The target is phosphoribosyl-AMP cyclohydrolase from Candidatus Vidania fulgoroideae.

Target sequence: MILRKFFWKKKIIPCIIKNNGRVIMQAWINKYCFFKTIYYNIIHFWSRSRKKIWIKGSTSLNFQIVKSISIDCDNDTFLINVKQINNICCHFIKKSCFNEIYKKNN

Starting minibinder sequence: GLLTKEDVKEFFEENEDLFDQIDELFDSLDKLRRKLRKYKRENGDGNSEEYRKVRRKYRKKRKKMDKLFDKVDKRWDKYQDKQ

The predicted pose of the binder on its target:
């Protein structure tokens, strides 16, 4: 696994999580979480409200295994491609935490 | 310009003492957070002296964690410059 050097613009950077070509959630990550994510190959997120590390699926064992990490052209948003164990992302047994609120029919 | 997973692993292992300190602090903060939530649930407010004492302890440990994060940042910057 090869990582490009980049400079963190902020101490906490948003990340977009993608599984099987689908965006499944958005969360936040700091350097500490980033290092643990790379070391253990399981995503460690940062909770801004609780000021603590958290791992998606740690109680259900539906972990997010890292496949690739990308940074956007402005170095301010991660795109992380994962394997979502059992394809269950949120409490409602959904493949994604995003719900459509508008769709143009055509 | 590129880093490898082995570079990150090396950094993590060379600084395991610092990462362990942060992990231990997280455990302590979790215990304090649970205590604060339980107290508020049972008493309806957060104005007792006992509650405020625990909250001050929580805030102090939070500041210590922030300082440890800054230390990780500085060590990583130095490590990265050598690569």
């Amino acid at each position: 696994m090869i990582l490009r050097k980049f400079f963190w613009k902020k101490k906490i950077i948003p990340c977009i999580i993608k599984n099987n070509g689908r965006v499944i959630m958005q969360a936040w990550i700091n350097k500490y979480c980033f290092f643990k994510t790379i070391y253990y190959n399981i995503i460690h997120f940062w909770s801004r409200s609780r000021k603590k590390i958290w791992i998606k699926g740690s109680t259900s064992l539906n972990f997010q295994i890292v496949k690739s990490i990308s940074i956007d052209c402005d170095n301010d948003t991660f795109l992380i491609n994962v394997k979502q164990i059992n394809n269950i992302c949120c409490h409602f047994i959904k493949k994604s935490c995003f719900n459509e609120i508008y769709k143009k029919n055509n | 310009g590129l880093l490898t997973k082995e570079d990150v692993k090396e950094f993590f292992e060379e600084n395991e003492d610092l990462f362990d300190q942060i992990d231990e602090l997280f455990d302590s903060l979790d215990k304090l957070r649970r205590k604060l939530r339980k107290y508020k649930r049972e008493n309806g407010d957060g104005n007792s002296e006992e509650y405020r004492k625990v909250r001050r302890k929580y805030r102090k440990k939070r500041k210590k964690m922030d300082k440890l994060f800054d230390k990780v940042d500085k060590r990583w910057d130095k490590y990265q410059d050598k690569q």

Nothing here was measured in an experiment: all structures and effects on binding are computed predictions.

What happens when Trp76, in the binder's second helix, changes to Arg? The variant ranks far worse than the starting design, our first reference. Trp76 rests against the target's Phe35, whereas with Arg the binder has no reliably predicted placement. A flexible, charged side chain is probably a poor substitute for a ring beside this hydrophobic residue.

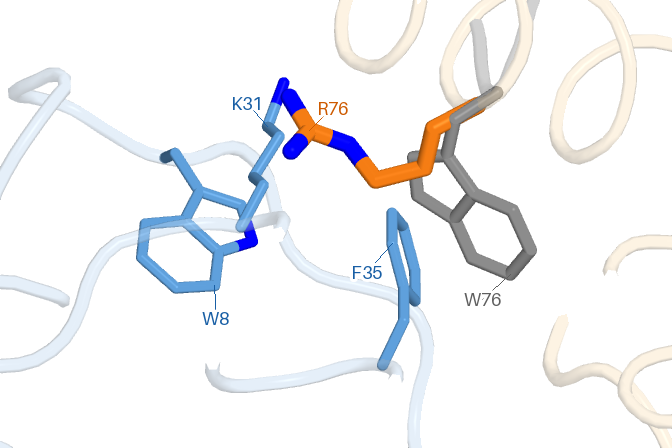
Trp76 to Arg, overlaid on the earlier design's pose near target Trp8, Lys31 and Phe35, with the old side chain gray, the new one orange and target residues blue. These views use one predicted model apiece and draw its polar contacts as dashes; the discussion ignores those that don't recur across predictions.

How does the binder respond to Val8 to Ile, in its first helix? Predicted affinity is about the same, so Val stays. Both side chains touch the target's Phe35 and Ile38, and the longer Ile also reaches target Leu3. This greasy patch seems to accept either branched residue.

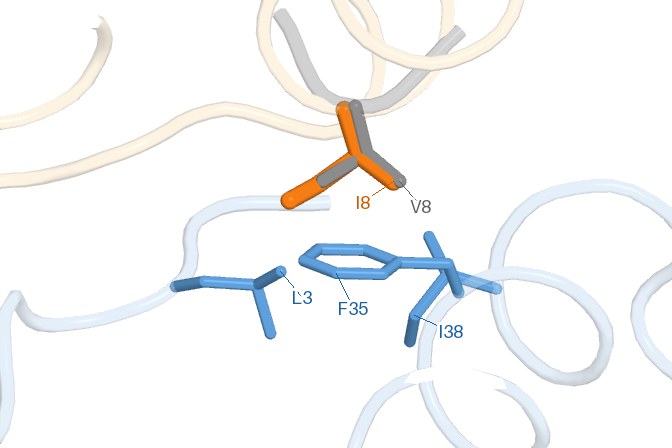
Val8 to Ile, with target Leu3, Phe35 and Ile38.

What does Gln83 to Glu do at the binder's C-terminus? The ranking hardly moves, and the change is dropped. Gln only grazes the target's Lys5, while Glu forms a salt bridge with target Arg4. Some packing disappears elsewhere, including that of binder Phe26 on target Ile53, which may offset the new charge pair.

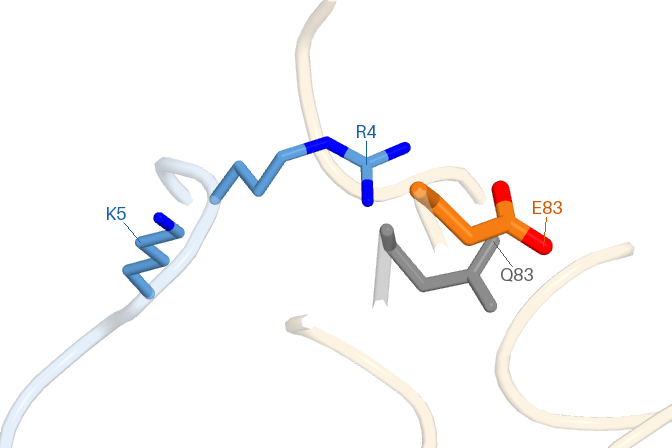
Gln83 to Glu, with target Arg4 and Lys5.

And the shorter acid, Gln83 to Asp? It too ranks about level with the reference. Asp brushes the target's Lys5 just as Gln does, and a hydrogen bond gained between binder Glu13 and target Tyr39 brings no evident benefit. Gln83 remains.

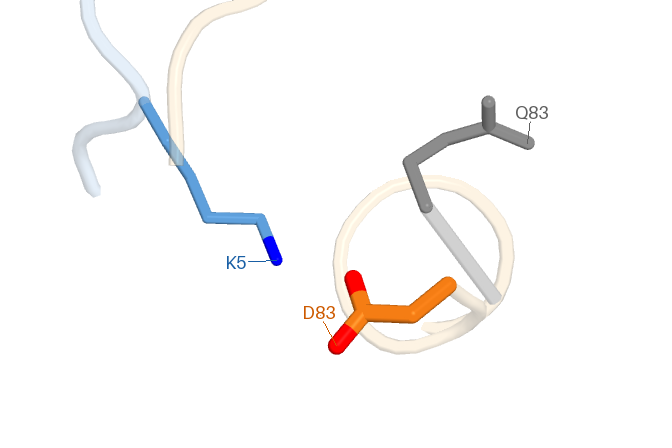
Gln83 to Asp, with target Lys5.

How does Trp76 to Phe fare in the second helix? Predicted affinity is essentially unchanged, and Trp is retained. The smaller ring still lies against the target's Phe35, although binder Phe26 loses touch with target Ile53. Taken with the Arg result, this suggests that position 76 needs a hydrophobic ring more than it needs Trp itself.

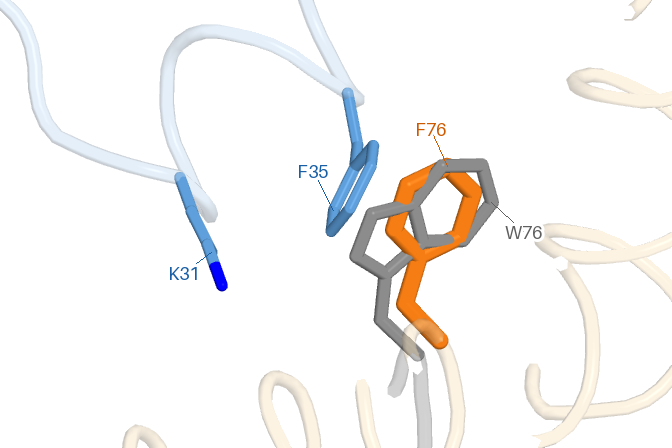
Trp76 to Phe, with target Lys31 and Phe35.

What comes of Phe12 to Tyr, which adds a hydroxyl in the first helix? This design ranks higher and becomes the reference. Phe leans on the target's Tyr39; Tyr keeps that contact, adds packing with target Phe35 and Lys36, and hydrogen-bonds to Lys36. Binder Glu13 also bonds to target Tyr39 and binder Leu3 meets target Phe34, while contacts with target Ile2 and Ile53 fade. A ring with a polar tip plausibly suits this target helix, where aromatic and charged side chains sit together.

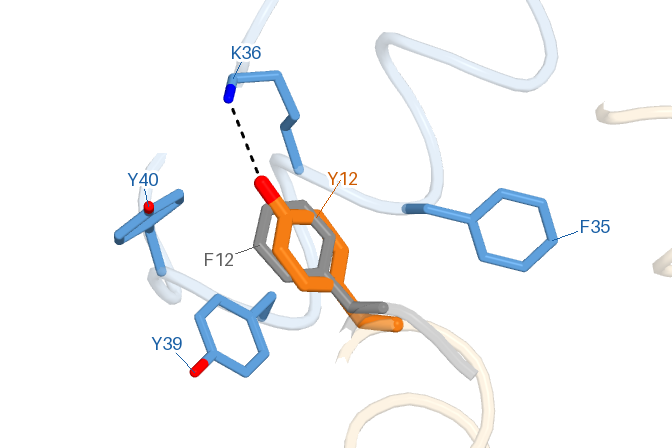
Phe12 to Tyr, with target Phe35, Lys36, Tyr39 and Tyr40.

What if one round combines Leu2 to Tyr, in the binder's opening loop, with Phe26 to Asn, in its first helix? Predicted affinity is higher, and both changes enter the reference. Leu2 scarcely reaches the target, but Tyr2 settles against target Ile2 and Arg4. Phe26 lies on the target's Tyr32, Trp46 and Lys52, whereas Asn26 contacts Lys52 and Ile53 and hydrogen-bonds to the Ile53 backbone, as a small amide can beside a strand. Binder Arg33 and Arg62 also no longer sit close to the like charges of target Lys52 and Lys51. Neither change is tested alone, so the credit cannot be divided.

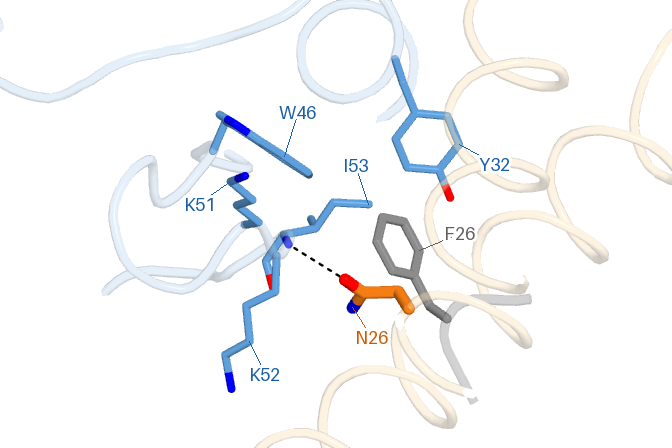
Phe26 to Asn, with target Tyr32, Trp46, Lys51, Lys52 and Ile53.

What follows from Asp23 to Thr, also in the first helix? The variant ranks much like the reference, which keeps Asp. Asp hydrogen-bonds to the target's Tyr32 and forms a salt bridge with its Lys36; Thr hydrogen-bonds to both. Binder Tyr12 loses its bond to that lysine, while binder Phe19 gains packing on it. A neutral polar group apparently serves as well as a charge here.

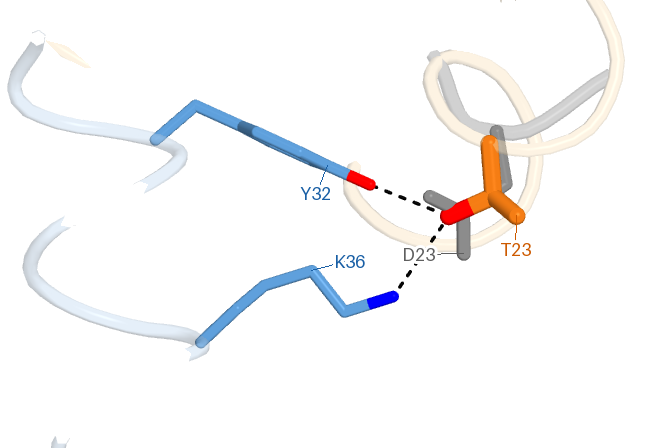
Asp23 to Thr, with target Tyr32 and Lys36.

How does Ile22 to Val, one position earlier, turn out? Predicted affinity stays roughly where it is, and Val is not adopted. The shorter side chain still touches the target's Tyr32, which may be why trimming it matters little. A salt bridge between binder Asp70 and target Lys11 vanishes without apparent cost.

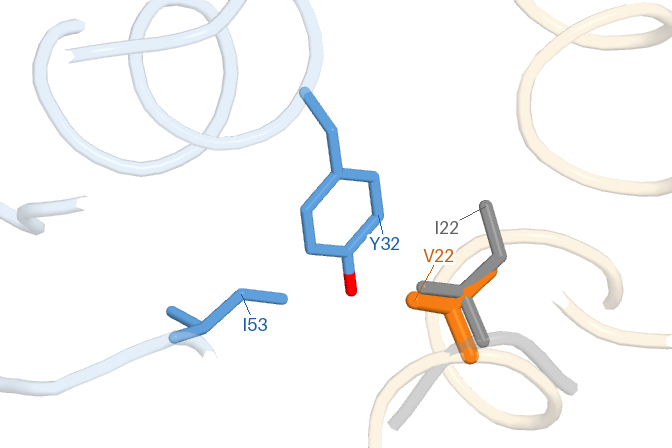
Ile22 to Val, with target Tyr32 and Ile53.

What about Ile22 to Leu, the same size but branched differently? It ranks better and takes over as the reference. Leu still packs against the target's Tyr32, and now the binder's backbone at positions 22 and 23 hydrogen-bonds to that tyrosine. Binder Asn26 gains packing on it too, while giving up packing on target Ile53. Unlike Ile and Val, Leu does not branch next to the backbone, which may let the helix sit more snugly against Tyr32.

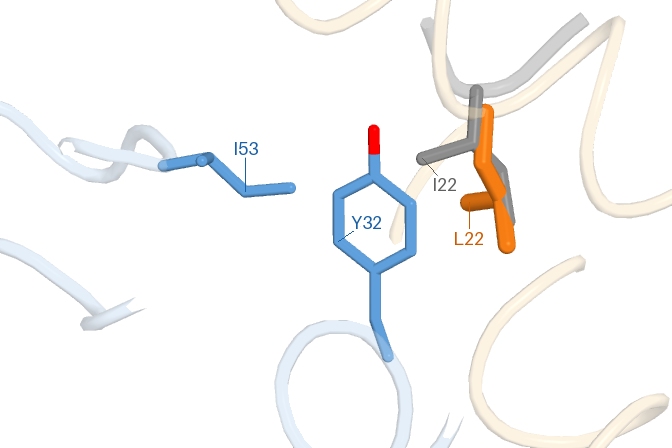
Ile22 to Leu, with target Tyr32 and Ile53.

What is the effect of Gly1 to Ser at the binder's N-terminus? The ranking is virtually the same, so Gly stays. Gly skims the target's Ile2, Leu3 and Arg4, and Ser skims only Arg4. Neither seems engaged enough to matter.

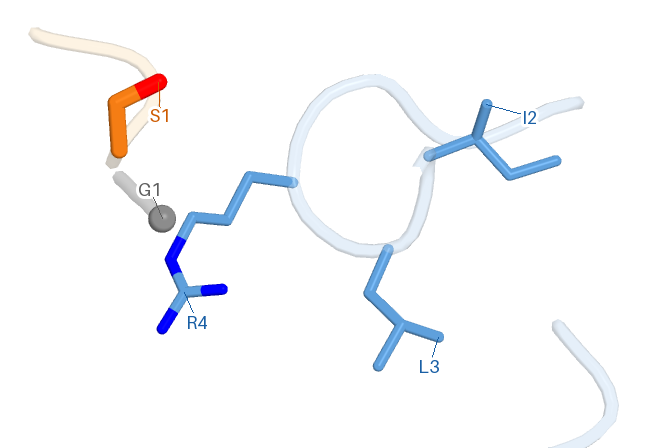
Gly1 to Ser, with target Ile2, Leu3 and Arg4.

Where does Lys5 to Val, early in the binder's first helix, lead? Predicted affinity shows no real shift, and the change is set aside. Lys passes lightly by the target's Ile38, Tyr39 and Asn41. Val instead nestles against target Met1 and Leu3, with a backbone-to-backbone hydrogen bond to Met1. However, binder Gln80 and Asp81 let go of the target's own Lys5, so gains and losses may cancel.

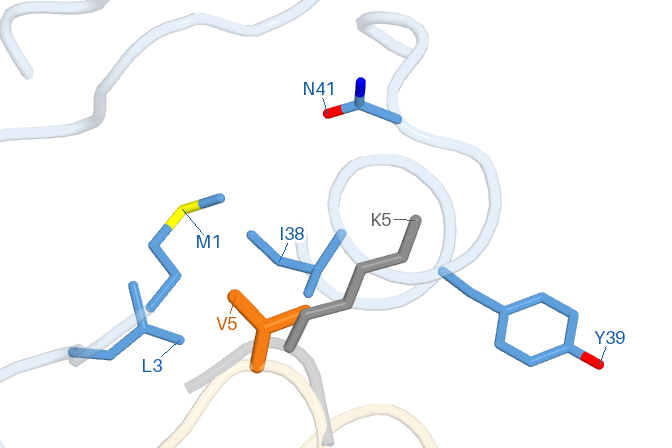
Binder Lys5 to Val, with target Met1, Leu3, Ile38, Tyr39 and Asn41.

How do Leu22 to Gln and Trp76 to Phe, one in each helix, do together? The pair ranks far lower, and neither is kept. Phe76 maintains the contact with target Phe35. Gln22 still touches target Tyr32, but the backbone hydrogen bonds from binder positions 22 and 23 to that tyrosine are lost, as is its packing with binder Phe19. Since Phe76 alone is tolerated in an earlier design, suspicion falls on the polar Gln in a hydrophobic spot, though this round does not isolate it.

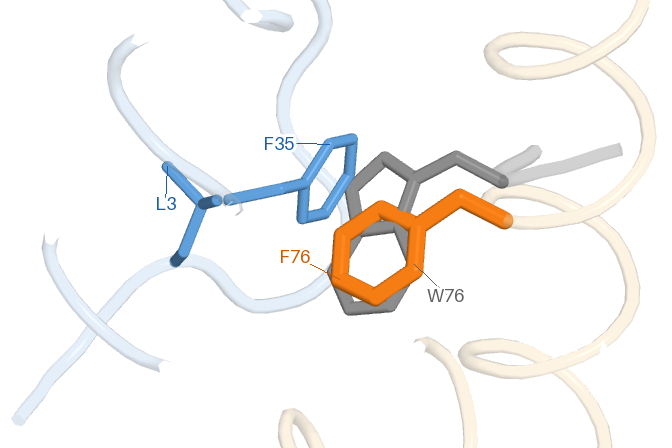
Trp76 to Phe, with target Leu3 and Phe35.

What does Asp81 to Ala do near the end of the second helix? It ranks about even with the reference, and Asp remains. The salt bridge to the target's Lys5 goes, and Ala makes no lasting contact in its place. That peripheral charge pair probably contributes little.

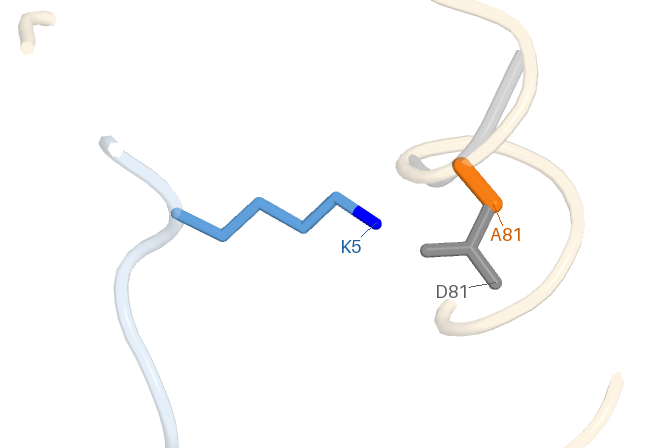
Asp81 to Ala, with target Lys5.

How does Tyr12 to Arg play out in the first helix? Predicted affinity is far lower, so Tyr holds its place. Arg still lies on the target's Tyr39 but loses the packing with target Phe35 and Lys36 and the hydrogen bond to Lys36. Neighboring binder Glu13 also parts from Tyr39. Phe and Tyr both offer a ring here, whereas Arg removes it and brings a positive charge near the lysine, a likely double penalty.

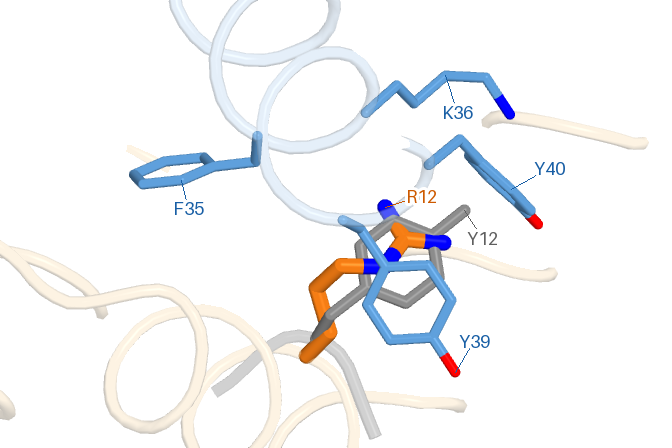
Tyr12 to Arg, with target Phe35, Lys36, Tyr39 and Tyr40.

What happens with a hydrophobic C-terminus, Gln83 to Ile? The design ranks neither appreciably higher nor lower, and Gln stays. In this reference Gln has no persistent target contact, and Ile merely grazes target Arg4. As with Glu and Asp, the identity of the last residue seems unimportant.

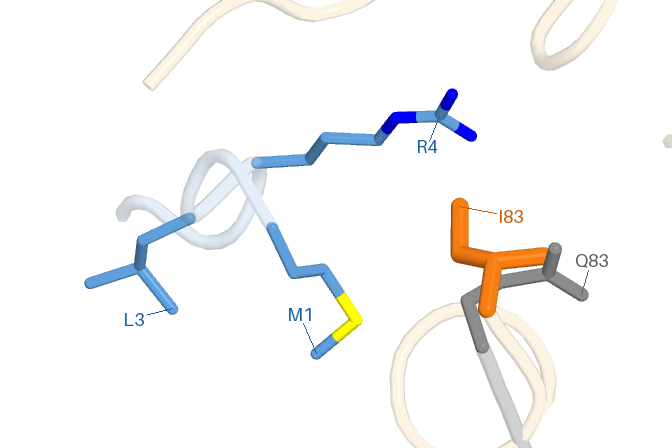
Gln83 to Ile, with target Met1, Leu3 and Arg4.

The best design overall carries Leu2 to Tyr, Phe12 to Tyr, Ile22 to Leu and Phe26 to Asn. It ranks far better than the start, and its interface is predicted with confidence.

Final sequence: GYLTKEDVKEFYEENEDLFDQLDELNDSLDKLRRKLRKYKRENGDGNSEEYRKVRRKYRKKRKKMDKLFDKVDKRWDKYQDKQ

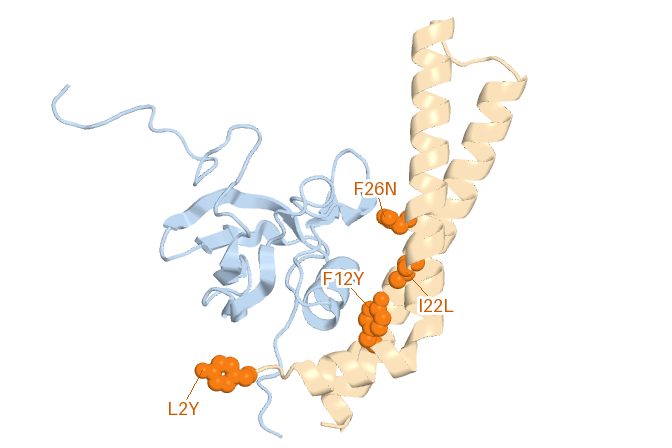
The whole final complex, with the target pale blue, the binder pale orange and side chains that differ from the start as orange spheres.

So what does this target want from a binder? The predictions favor hydrophobic cover for its helical Tyr32, Phe35 and Tyr39. Around Phe35, that means Val or Ile at binder position 8 and Trp or Phe at 76, supported by binder Phe11, Phe19 and Val72. At position 12 they favor Tyr, which spans target Phe35 and Tyr39 and hydrogen-bonds to Lys36. Against target Tyr32, Leu at binder position 22 is preferred to Ile or Val, with Met65 and Phe69 adding cover from the second helix.

At the edges of this patch, the models accept polar residues: Asp or Thr at binder position 23, and Asn at 26 beside the target's Ile53 backbone, though Asn's benefit is seen only together with binder Tyr2. Binder Asp30, Asp70 and Asp73 pair with target lysines, but salt bridges gained or lost near the binder's C-terminus make little predicted difference, and positions 1, 5, 81 and 83 tolerate the changes tried. What the predictions disfavor is Arg in place of the rings at binder positions 12 and 76 and, less certainly, a polar side chain at 22.